# Designing a minibinder against a phage tail protein

The target is a phage tail protein from Pseudomonadota.

Target sequence: MTRYHNIDLLLDNGFKQFKNTTVFSSGHVSLISPSVAKNNTGSYWFDVRKVNLNRLGEAPFILVRIVPDLFIFEPLASIDTLLAEEYMDNRPHSGDVWGIKMELDLVSMQAIVFNVKASNYELKLNIQSLVDIQAKLVTLG

Starting binder sequence: GIEDMNLDELFAYVSRLAEENDDDGYYDLADFYDRLVSNAGPEELPAIQREFARDLAELVEERAAQ

This is the structural model for those sequences.
Amino acid sequence: MTRYHNIDLLLDNGFKQFKNTTVFSSGHVSLISPSVAKNNTGSYWFDVRKVNLNRLGEAPFILVRIVPDLFIFEPLASIDTLLAEEYMDNRPHSGDVWGIKMELDLVSMQAIVFNVKASNYELKLNIQSLVDIQAKLVTLG
Amino acid sequence: GIEDMNLDELFAYVSRLAEENDDDGYYDLADFYDRLVSNAGPEELPAIQREFARDLAELVEERAAQ
């Protein structure tokens, strides 16, 4: 299984990882950075575990590396509609999670992002480059 | 070793590692392979089992190096 994550990128920019979770912080800034897998049908996806939401500070961010050079970086509030309790899954191994899928539109440089339990609710989020993300992390870290 | 585990043993082991270490990497691995197994025909399971064991062994080694 190949998954893309931001652990080294975040550690190199002054963030600290909470244990081995997807929760990272630097000073007053916190973010969740789930890893991304590609399924056999060409979609990308990541999971948000409910317990990690309790580990975030105020106004946290989400940072997702879809492929090595393409990212989503947003206030976590931007995806709140995908994290509604009715869209939560209880999985045998990880407990309460939200499964989030992404489809890339590289012409518009947008990701179409949706919860697997609510596929008729789609968000369009801007895809950002590594250079863009590095600049933002320098400011925040 | 991990290479000798069947699917049930692999799921039990990765889940224990995830919980003991509060480790999203192990949770992600378990969920990924649970989905593959759930969508697989019986003839696909041996290959999935080998891939799971390999990925789990790699993650265990990665964590030991931290």
């Amino acid at each position: 299984m190949t998954r893309y994550h931001n652990i080294d990128l975040l550690l190199d920019n002054g963030f600290k990882q909470f244990k081995n979770t997807t929760v990272f912080s630097s000073g007053h800034v916190s973010l969740i950075s789930p890893s991304v897998a590609k399924n056999n049908t060409g979609s990308y996806w990541f999971d948000v575990r409910k317990v990690n939401l309790n580990r975030l500070g105020e106004a946290p961010f989400i940072l997702v590396r879809i492929v090595p050079d393409l990212f989503i970086f947003e206030p976590l509030a931007s995806i709140d509609t995908l994290l509604a309790e009715e869209y939560m899954d209880n999985r045998p191994h990880s407990g309460d999670v939200w499964g989030i899928k992404m489809e890339l539109d590289l012409v518009s440089m947008q990701a179409i992002v949706f919860n697997v339990k609510a596929s008729n609710y789609e968000l369009k989020l801007n895809i950002q480059s590594l250079v863009d993300i590095q600049a933002k992390l320098v400011t925040l870290g | 070793g991990i290479e000798d585990m069947n699917l049930d043993e692999l799921f039990a082991y990765v889940s224990r590692l995830a919980e003991e270490n509060d480790d999203d990497g192990y949770y992600d691995l378990a969920d990924f392979y649970d989905r593959l197994v759930s969508n697989a025909g019986p003839e696909e399971l041996p290959a999935i089992q080998r891939e799971f064991a390999r990925d789990l062994a790699e993650l265990v080694e990665e964590r030991a190096a931290q």

All structures and effects on binding described here are computational predictions, not measurements.

## Helix 2 and its neighbours

The first step, Tyr27→Asn + Asp34→Ser + Gln66→Arg, sharply decreases predicted affinity. In the starting binder, Tyr27 lies against target Arg49, His93 and Ser94, and Asp34 also meets His93, while Gln66 only grazes the target. The variant cannot be placed reliably. Losing the aromatic ring is a plausible cause, though not an isolated one, and the starting sequence remains the working design.

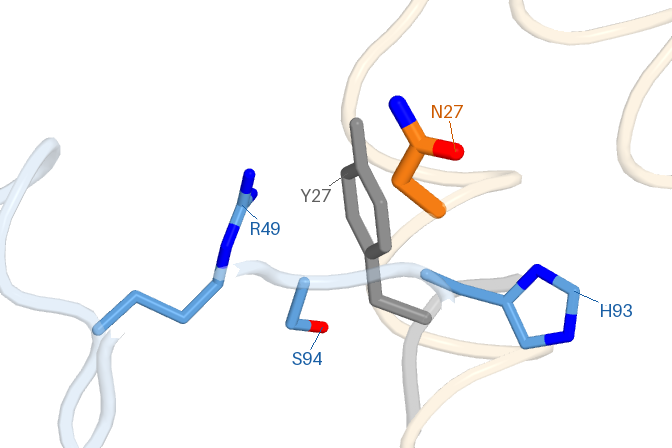
Tyr27→Asn with target Arg49, His93 and Ser94, showing the old side chain in gray, the new in orange and target residues in blue. Here and below, any dashes link polar atoms that lie close in one sampled model; the description keeps to bonds found in a majority of the models.

Gly25→Asp leaves predicted affinity about the same and is not kept. The glycine hardly reaches target Asn20, whereas the aspartate forms a salt bridge with target Arg3. Binder Asp28 loses its own bridge to that arginine, however, so one carboxylate may simply be replacing another.

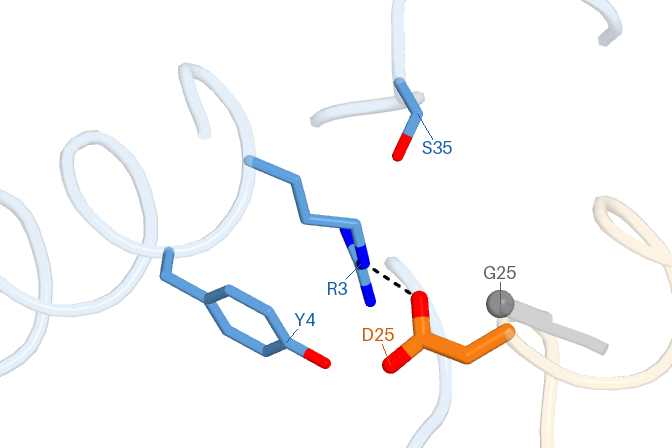
Gly25→Asp with target Arg3, Tyr4 and Ser35.

Arg35→Asp comes out level in the prediction and is set aside. The arginine rests on target Trp45 but sits near the like charge of target Arg91; the aspartate makes no lasting contact. Lost packing and relieved repulsion may cancel.

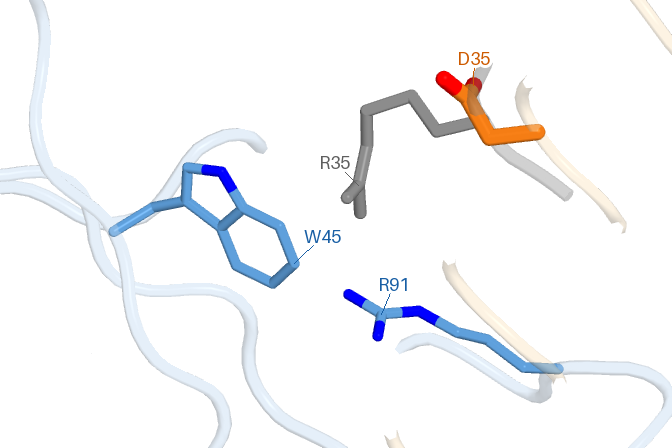
Arg35→Asp with target Trp45 and Arg91.

Phe11→Pro + Tyr33→Leu + Arg35→Lys is predicted to diminish binding greatly. The original residues meet target His93, Met1 (only faintly) and Trp45, respectively, and the variant has no dependable placement. Proline lacks the amide hydrogen that a helix needs, so damage to helix 1 is a reasonable suspicion.

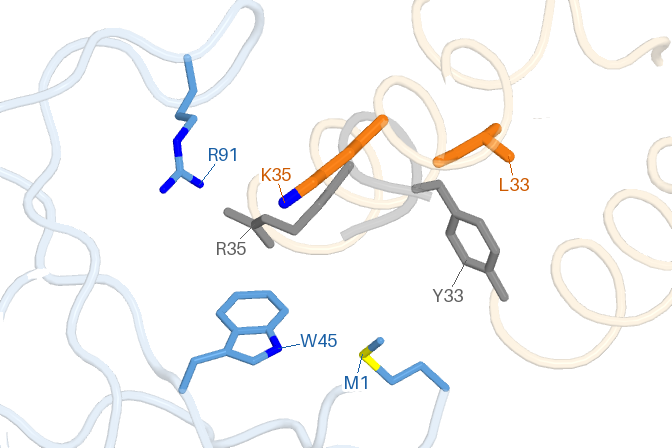
Arg35→Lys and Tyr33→Leu with target Met1, Trp45 and Arg91.

With Ser15→Lys + Phe32→Val + Asp55→Asn, predicted affinity is lower. Lys15 leans on target His93 where the serine made a hydrogen bond, and Val32 preserves the contact with target Met1. On helix 3, Asn55 gives up the aspartate's packing and hydrogen bond to the Met1 backbone. Either lost hydrogen bond could contribute.

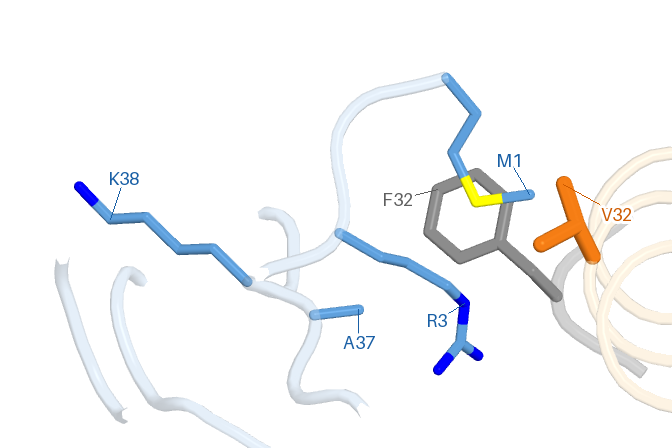
Phe32→Val with target Met1, Arg3, Ala37 and Lys38.

Asp24→Thr + Asp28→Gln + Asp31→Gln is predicted to destabilize the complex severely. These aspartates pair with target Arg49, Arg3 and Arg91, respectively, and Asp24 also hydrogen-bonds to target Asn20, Thr22 and Asn52. No convincing arrangement emerges without them, suggesting that this basic surface needs at least some of their charge.

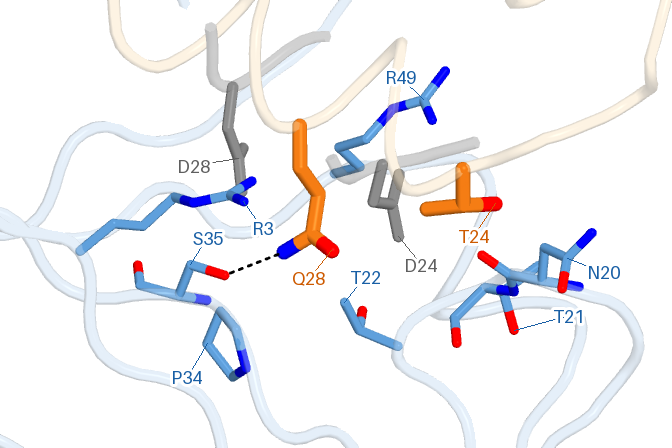
Asp24→Thr and Asp28→Gln with target residues including Arg3, Thr22, Ser35 and Arg49.

Ala30→Pro comes out behind in the prediction. Both residues sit against target His93, but with proline, binder Asp31 loses its salt bridge to target Arg91 and Asp28 no longer rests on target Arg3. Proline probably distorts helix 2 enough to disturb its neighbours.

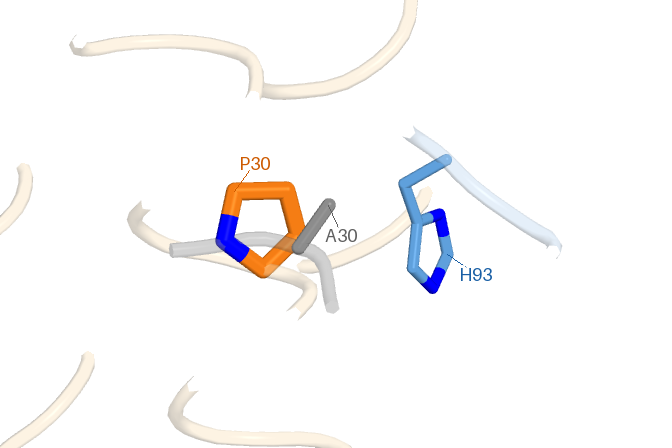
Ala30→Pro with target His93.

## The surface between target Met1 and His93

Phe32→Glu makes no appreciable difference to predicted affinity and is not adopted. Glutamate retains the contact with target Met1 and adds a salt bridge to target Arg3. Such bridges often gain little, because both charges must shed water to pair.

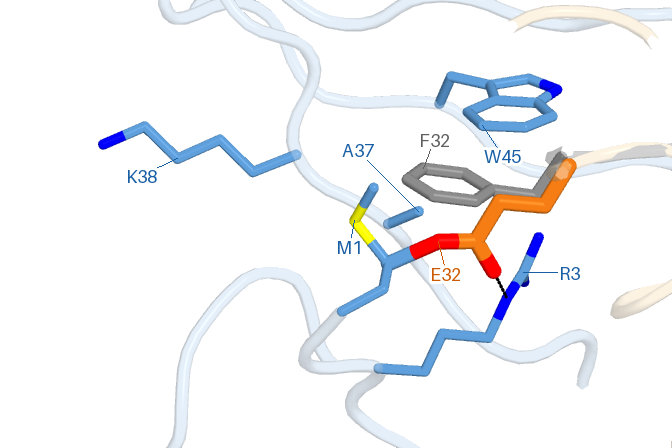
Phe32→Glu with target Met1, Arg3, Ala37, Lys38 and Trp45.

After Tyr27→Phe + Asp31→Asn + Phe32→Val, predicted affinity is far lower. The mutations remove a hydroxyl from the ring beside target His93, neutralize the partner of target Arg91 and shrink the side chain on target Met1. The lost charge or valine's poor fit to helices may matter, but the modelled complex is too uncertain to tell.

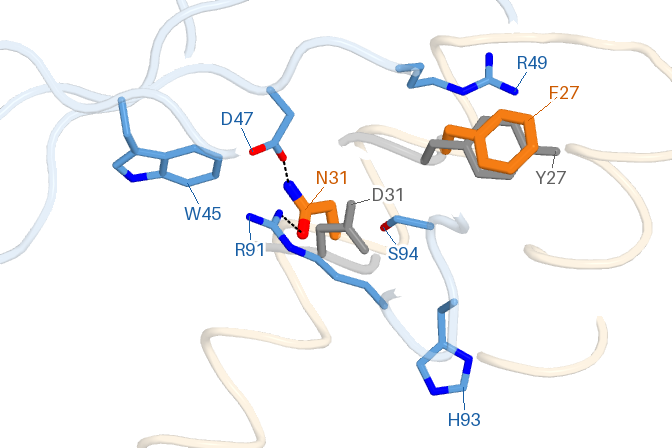
Asp31→Asn and Tyr27→Phe with target residues including Arg49, Arg91, His93 and Ser94.

Phe11→Ile + Gly25→Leu + Tyr27→Glu roughly ties with the working design in the prediction and is not carried forward. Ile11 lets go of target His93, while Leu25 reaches target His5 and Ile7. Glu27 still lies against target His93 and Ser94 and forms a salt bridge with Arg49. In this combination, at least, position 27 can do without a ring.

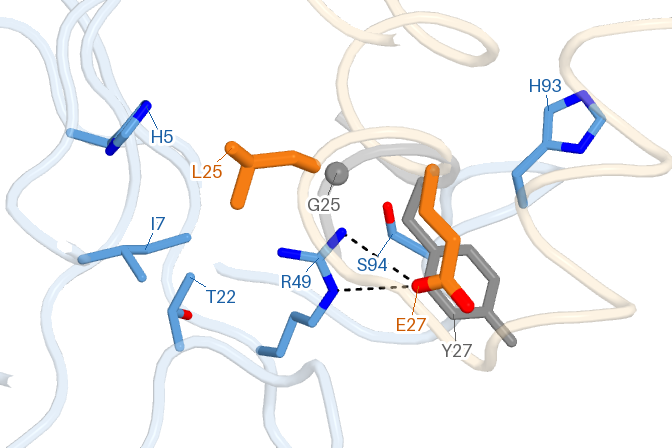
Tyr27→Glu and Gly25→Leu with target residues including His5, Ile7, Arg49 and His93.

Asp24→Asn + Asp28→Leu + Asp34→Glu decreases predicted affinity steeply. The carboxylates facing target Arg49 and Arg3 disappear, the one beside target His93 moves outward on a longer side chain, and the binder finds no reliable position. As in the earlier triple aspartate replacement, positions 24 and 28 change together, so their roles cannot be separated here.

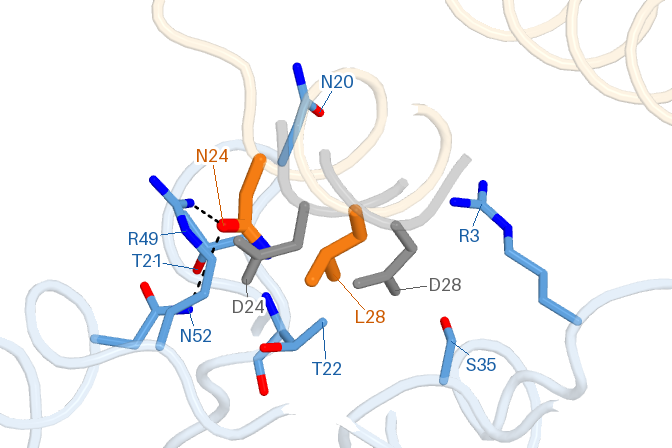
Asp24→Asn and Asp28→Leu with target residues including Arg3, Ser35, Arg49 and Asn52.

Phe32→His increases predicted affinity and enters the working design. Histidine lies against target Met1 as phenylalanine did, and binder Asp22 gains a backbone hydrogen bond with target Asn20. A more polar ring may suit this site, although the local contacts do not explain the gain.

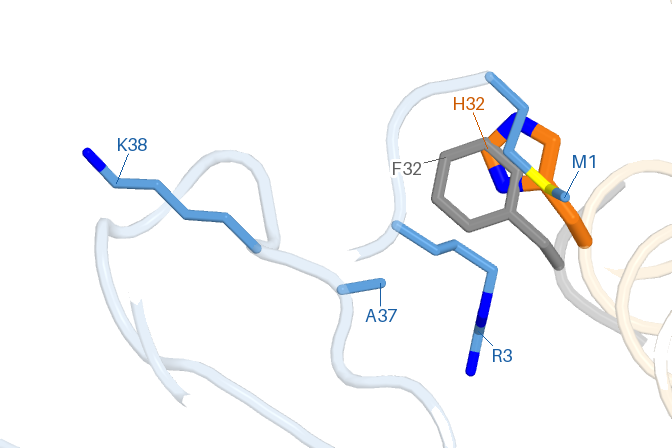
Phe32→His with target Met1, Arg3, Ala37 and Lys38.

Phe11→Ile + Tyr27→Phe + Asp28→Gly is predicted to boost binding, and all three are kept. Ile11 only brushes target His93, while Phe27 preserves the ring's contacts with target Arg49, His93 and Ser94. Gly28 gives up salt bridges to target Arg3 and Arg49 and a hydrogen bond to Ser35, but also removes a negative charge near target Asp47.

Meanwhile, binder Asp22 picks up Arg49, and Asp31 settles against target Arg91 and bonds to the His93 backbone. Less repulsion and a closer fit may outweigh the losses, though no single mutation can take the credit.

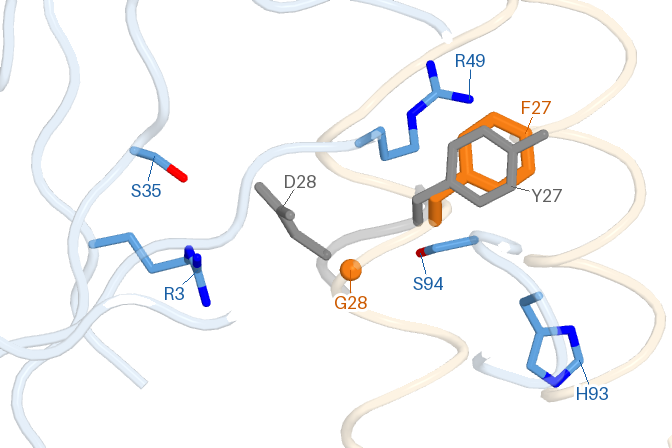
Tyr27→Phe and Asp28→Gly with target Arg3, Ser35, Arg49, His93 and Ser94.

Gly25→Asp + Asp34→Thr + Ser38→Lys comes out ahead in the prediction and becomes the working design. Where glycine had no stable partner, Asp25 forms a salt bridge with target Arg3 and a hydrogen bond with target Ser35. Thr34 keeps a hydrogen bond to target His93, and position 38 has no persistent contact before or after. Asp25 was neutral earlier and may help now that Asp28 no longer competes for Arg3, but the other mutations could also contribute.

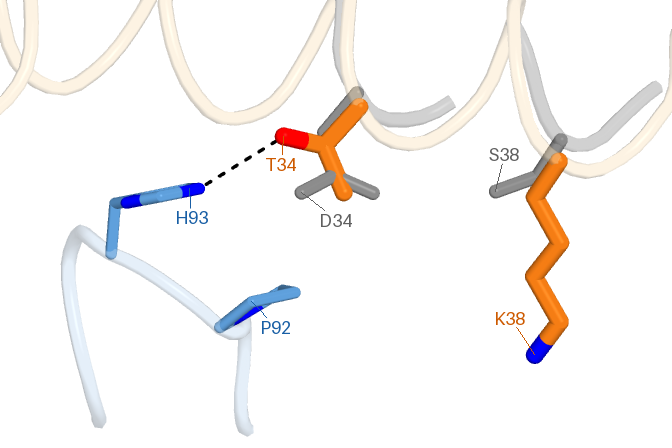
Asp34→Thr and Ser38→Lys with target Pro92 and His93.

Asp25→Asn + Ala30→Ser + Asp55→Gln gives much lower predicted affinity. Asn25 holds on to target Ser35 but loses the Arg3 salt bridge. Ser30 has little of alanine's contact with target His93, and Gln55 loses the hydrogen bond and most of the packing at target Met1. Weakening these separate sites together may explain the size of the drop.

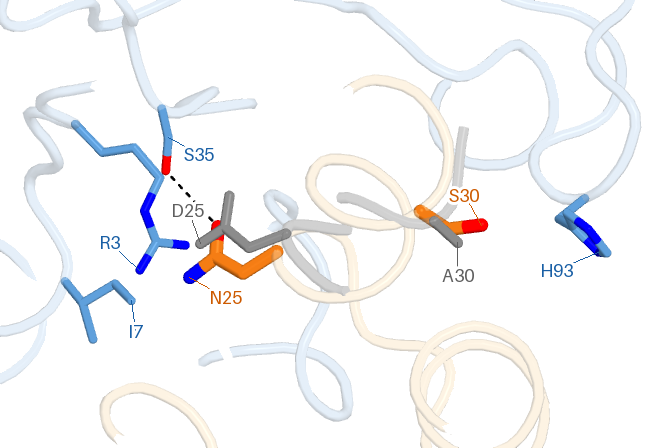
Asp25→Asn and Ala30→Ser with target Arg3, Ile7, Ser35 and His93.

## The loop leading into helix 2

Asp22→Leu + Asp23→Glu + Asp24→Lys is predicted to destabilize the complex greatly. In the working design, Asp22 pairs with target Lys19, Arg49 and Arg55, Asp23 rests on target Asn20, and Asp24 also pairs with Arg49. The variant cannot be positioned with confidence, plausibly because it offers a hydrophobic group and a positive charge to a basic patch.

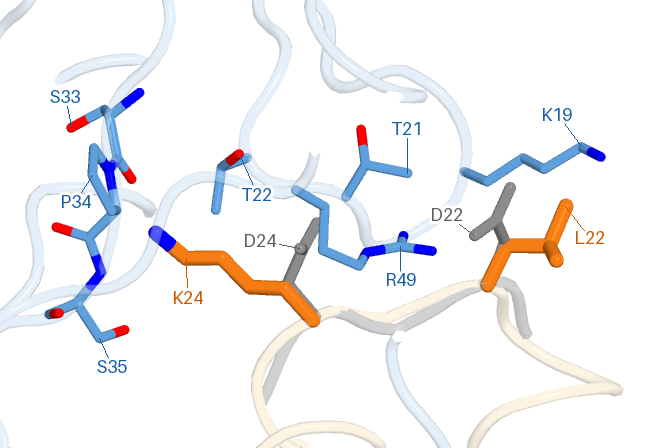
Asp24→Lys and Asp22→Leu, laid onto the earlier design's pose, with target residues including Lys19, Thr21, Thr22 and Arg49.

Asp24→Gln falls far behind in the prediction. Besides pairing with target Arg49, the aspartate hydrogen-bonds to target Asn52 and the backbones of Asn20 and Thr22. Glutamine is neutral and longer, and it leaves no trustworthy binding mode. This single mutation suggests that losing Asp24 could account for the earlier drops that involved it.

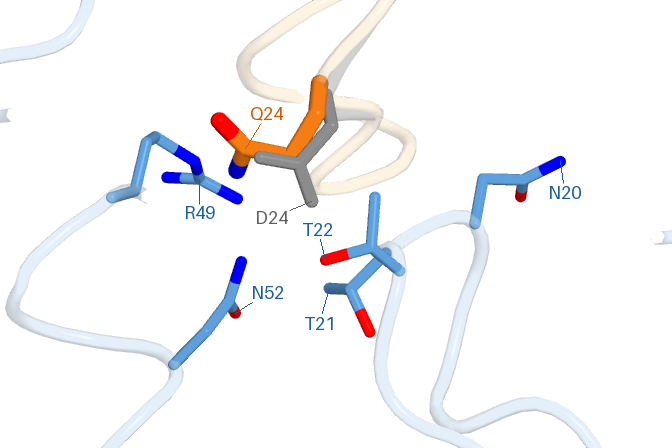
Asp24→Gln, laid onto the earlier design's pose, with target Asn20, Thr21, Thr22, Arg49 and Asn52.

With Asp22→Lys, predicted affinity decreases sharply. The salt bridges to target Lys19, Arg49 and Arg55 vanish and the binder shifts, leaving the lysine only skimming target Asp47, Arg49 and Arg91. Charge repulsion probably pushes the loop out of place.

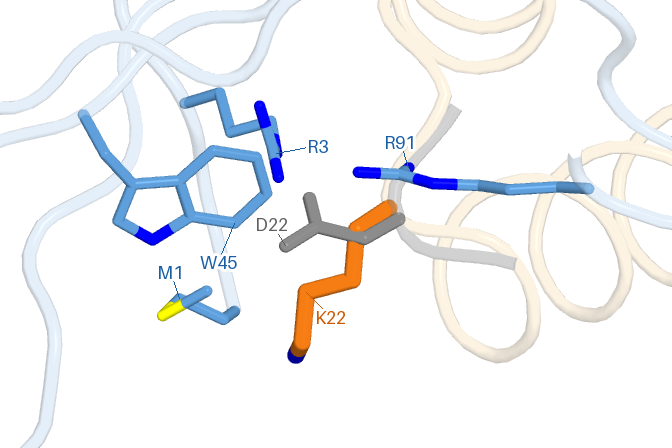
Asp22→Lys, with the old binder laid onto the new pose, and target Met1, Arg3, Trp45 and Arg91.

Asp23→Arg is predicted to diminish binding greatly, so the working design stands. Arginine still lies against target Asn20, but binder Asn21 and Asp24 both lose their backbone-to-backbone hydrogen bonds with that residue. Position 23 may therefore matter through the loop's shape and overall charge.

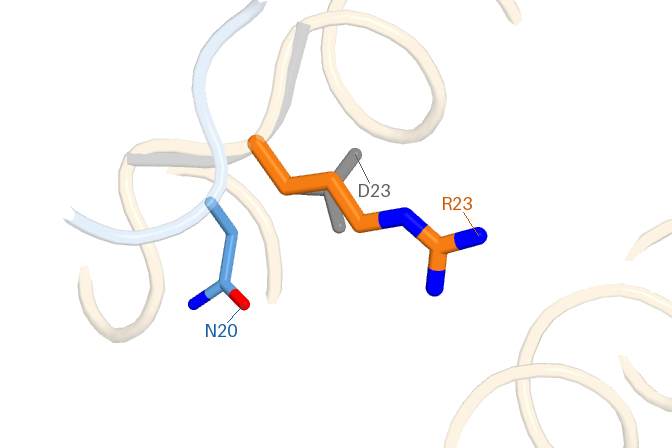
Asp23→Arg with target Asn20.

## The interface as a whole

The best design carries Phe11→Ile + Gly25→Asp + Tyr27→Phe + Asp28→Gly + Phe32→His + Asp34→Thr + Ser38→Lys. Its predicted affinity is far higher than that of the starting binder, and its interface is modelled with confidence.

Final binder sequence: GIEDMNLDELIAYVSRLAEENDDDDYFGLADHYTRLVKNAGPEELPAIQREFARDLAELVEERAAQ

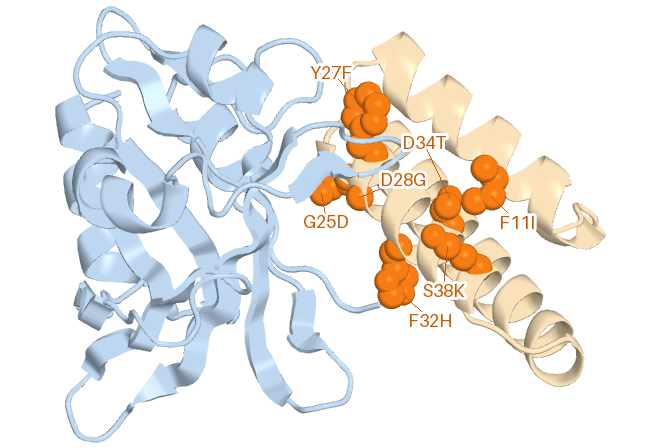
The final complex, with the target in pale blue, the binder in pale orange and side chains that differ from the start as orange spheres.

Above all, the predictions favor aspartates at binder positions 22, 23 and 24, where each single replacement tried is very costly. This segment presents negative charge to target Lys19, Arg49 and Arg55 while pairing its backbone with target Asn20 and Thr21.

Around target His93 and Ser94, the favored binder has a packing side chain such as phenylalanine at 27, alanine at 30, and hydrogen-bonding groups at Ser15, Asp31 and Thr34. Near the target's N-terminus, it sets His32 and Asp55 against Met1 and offers Asp25 to Arg3, with glycine at 28. Apart from His32, these preferences rest mostly on combined mutations and are less certain.

The predictions argue against positive charge at binder positions 22 to 24, a neutral replacement for Asp24, and proline within the helices. They also show that a new salt bridge need not help, particularly when it displaces an existing one.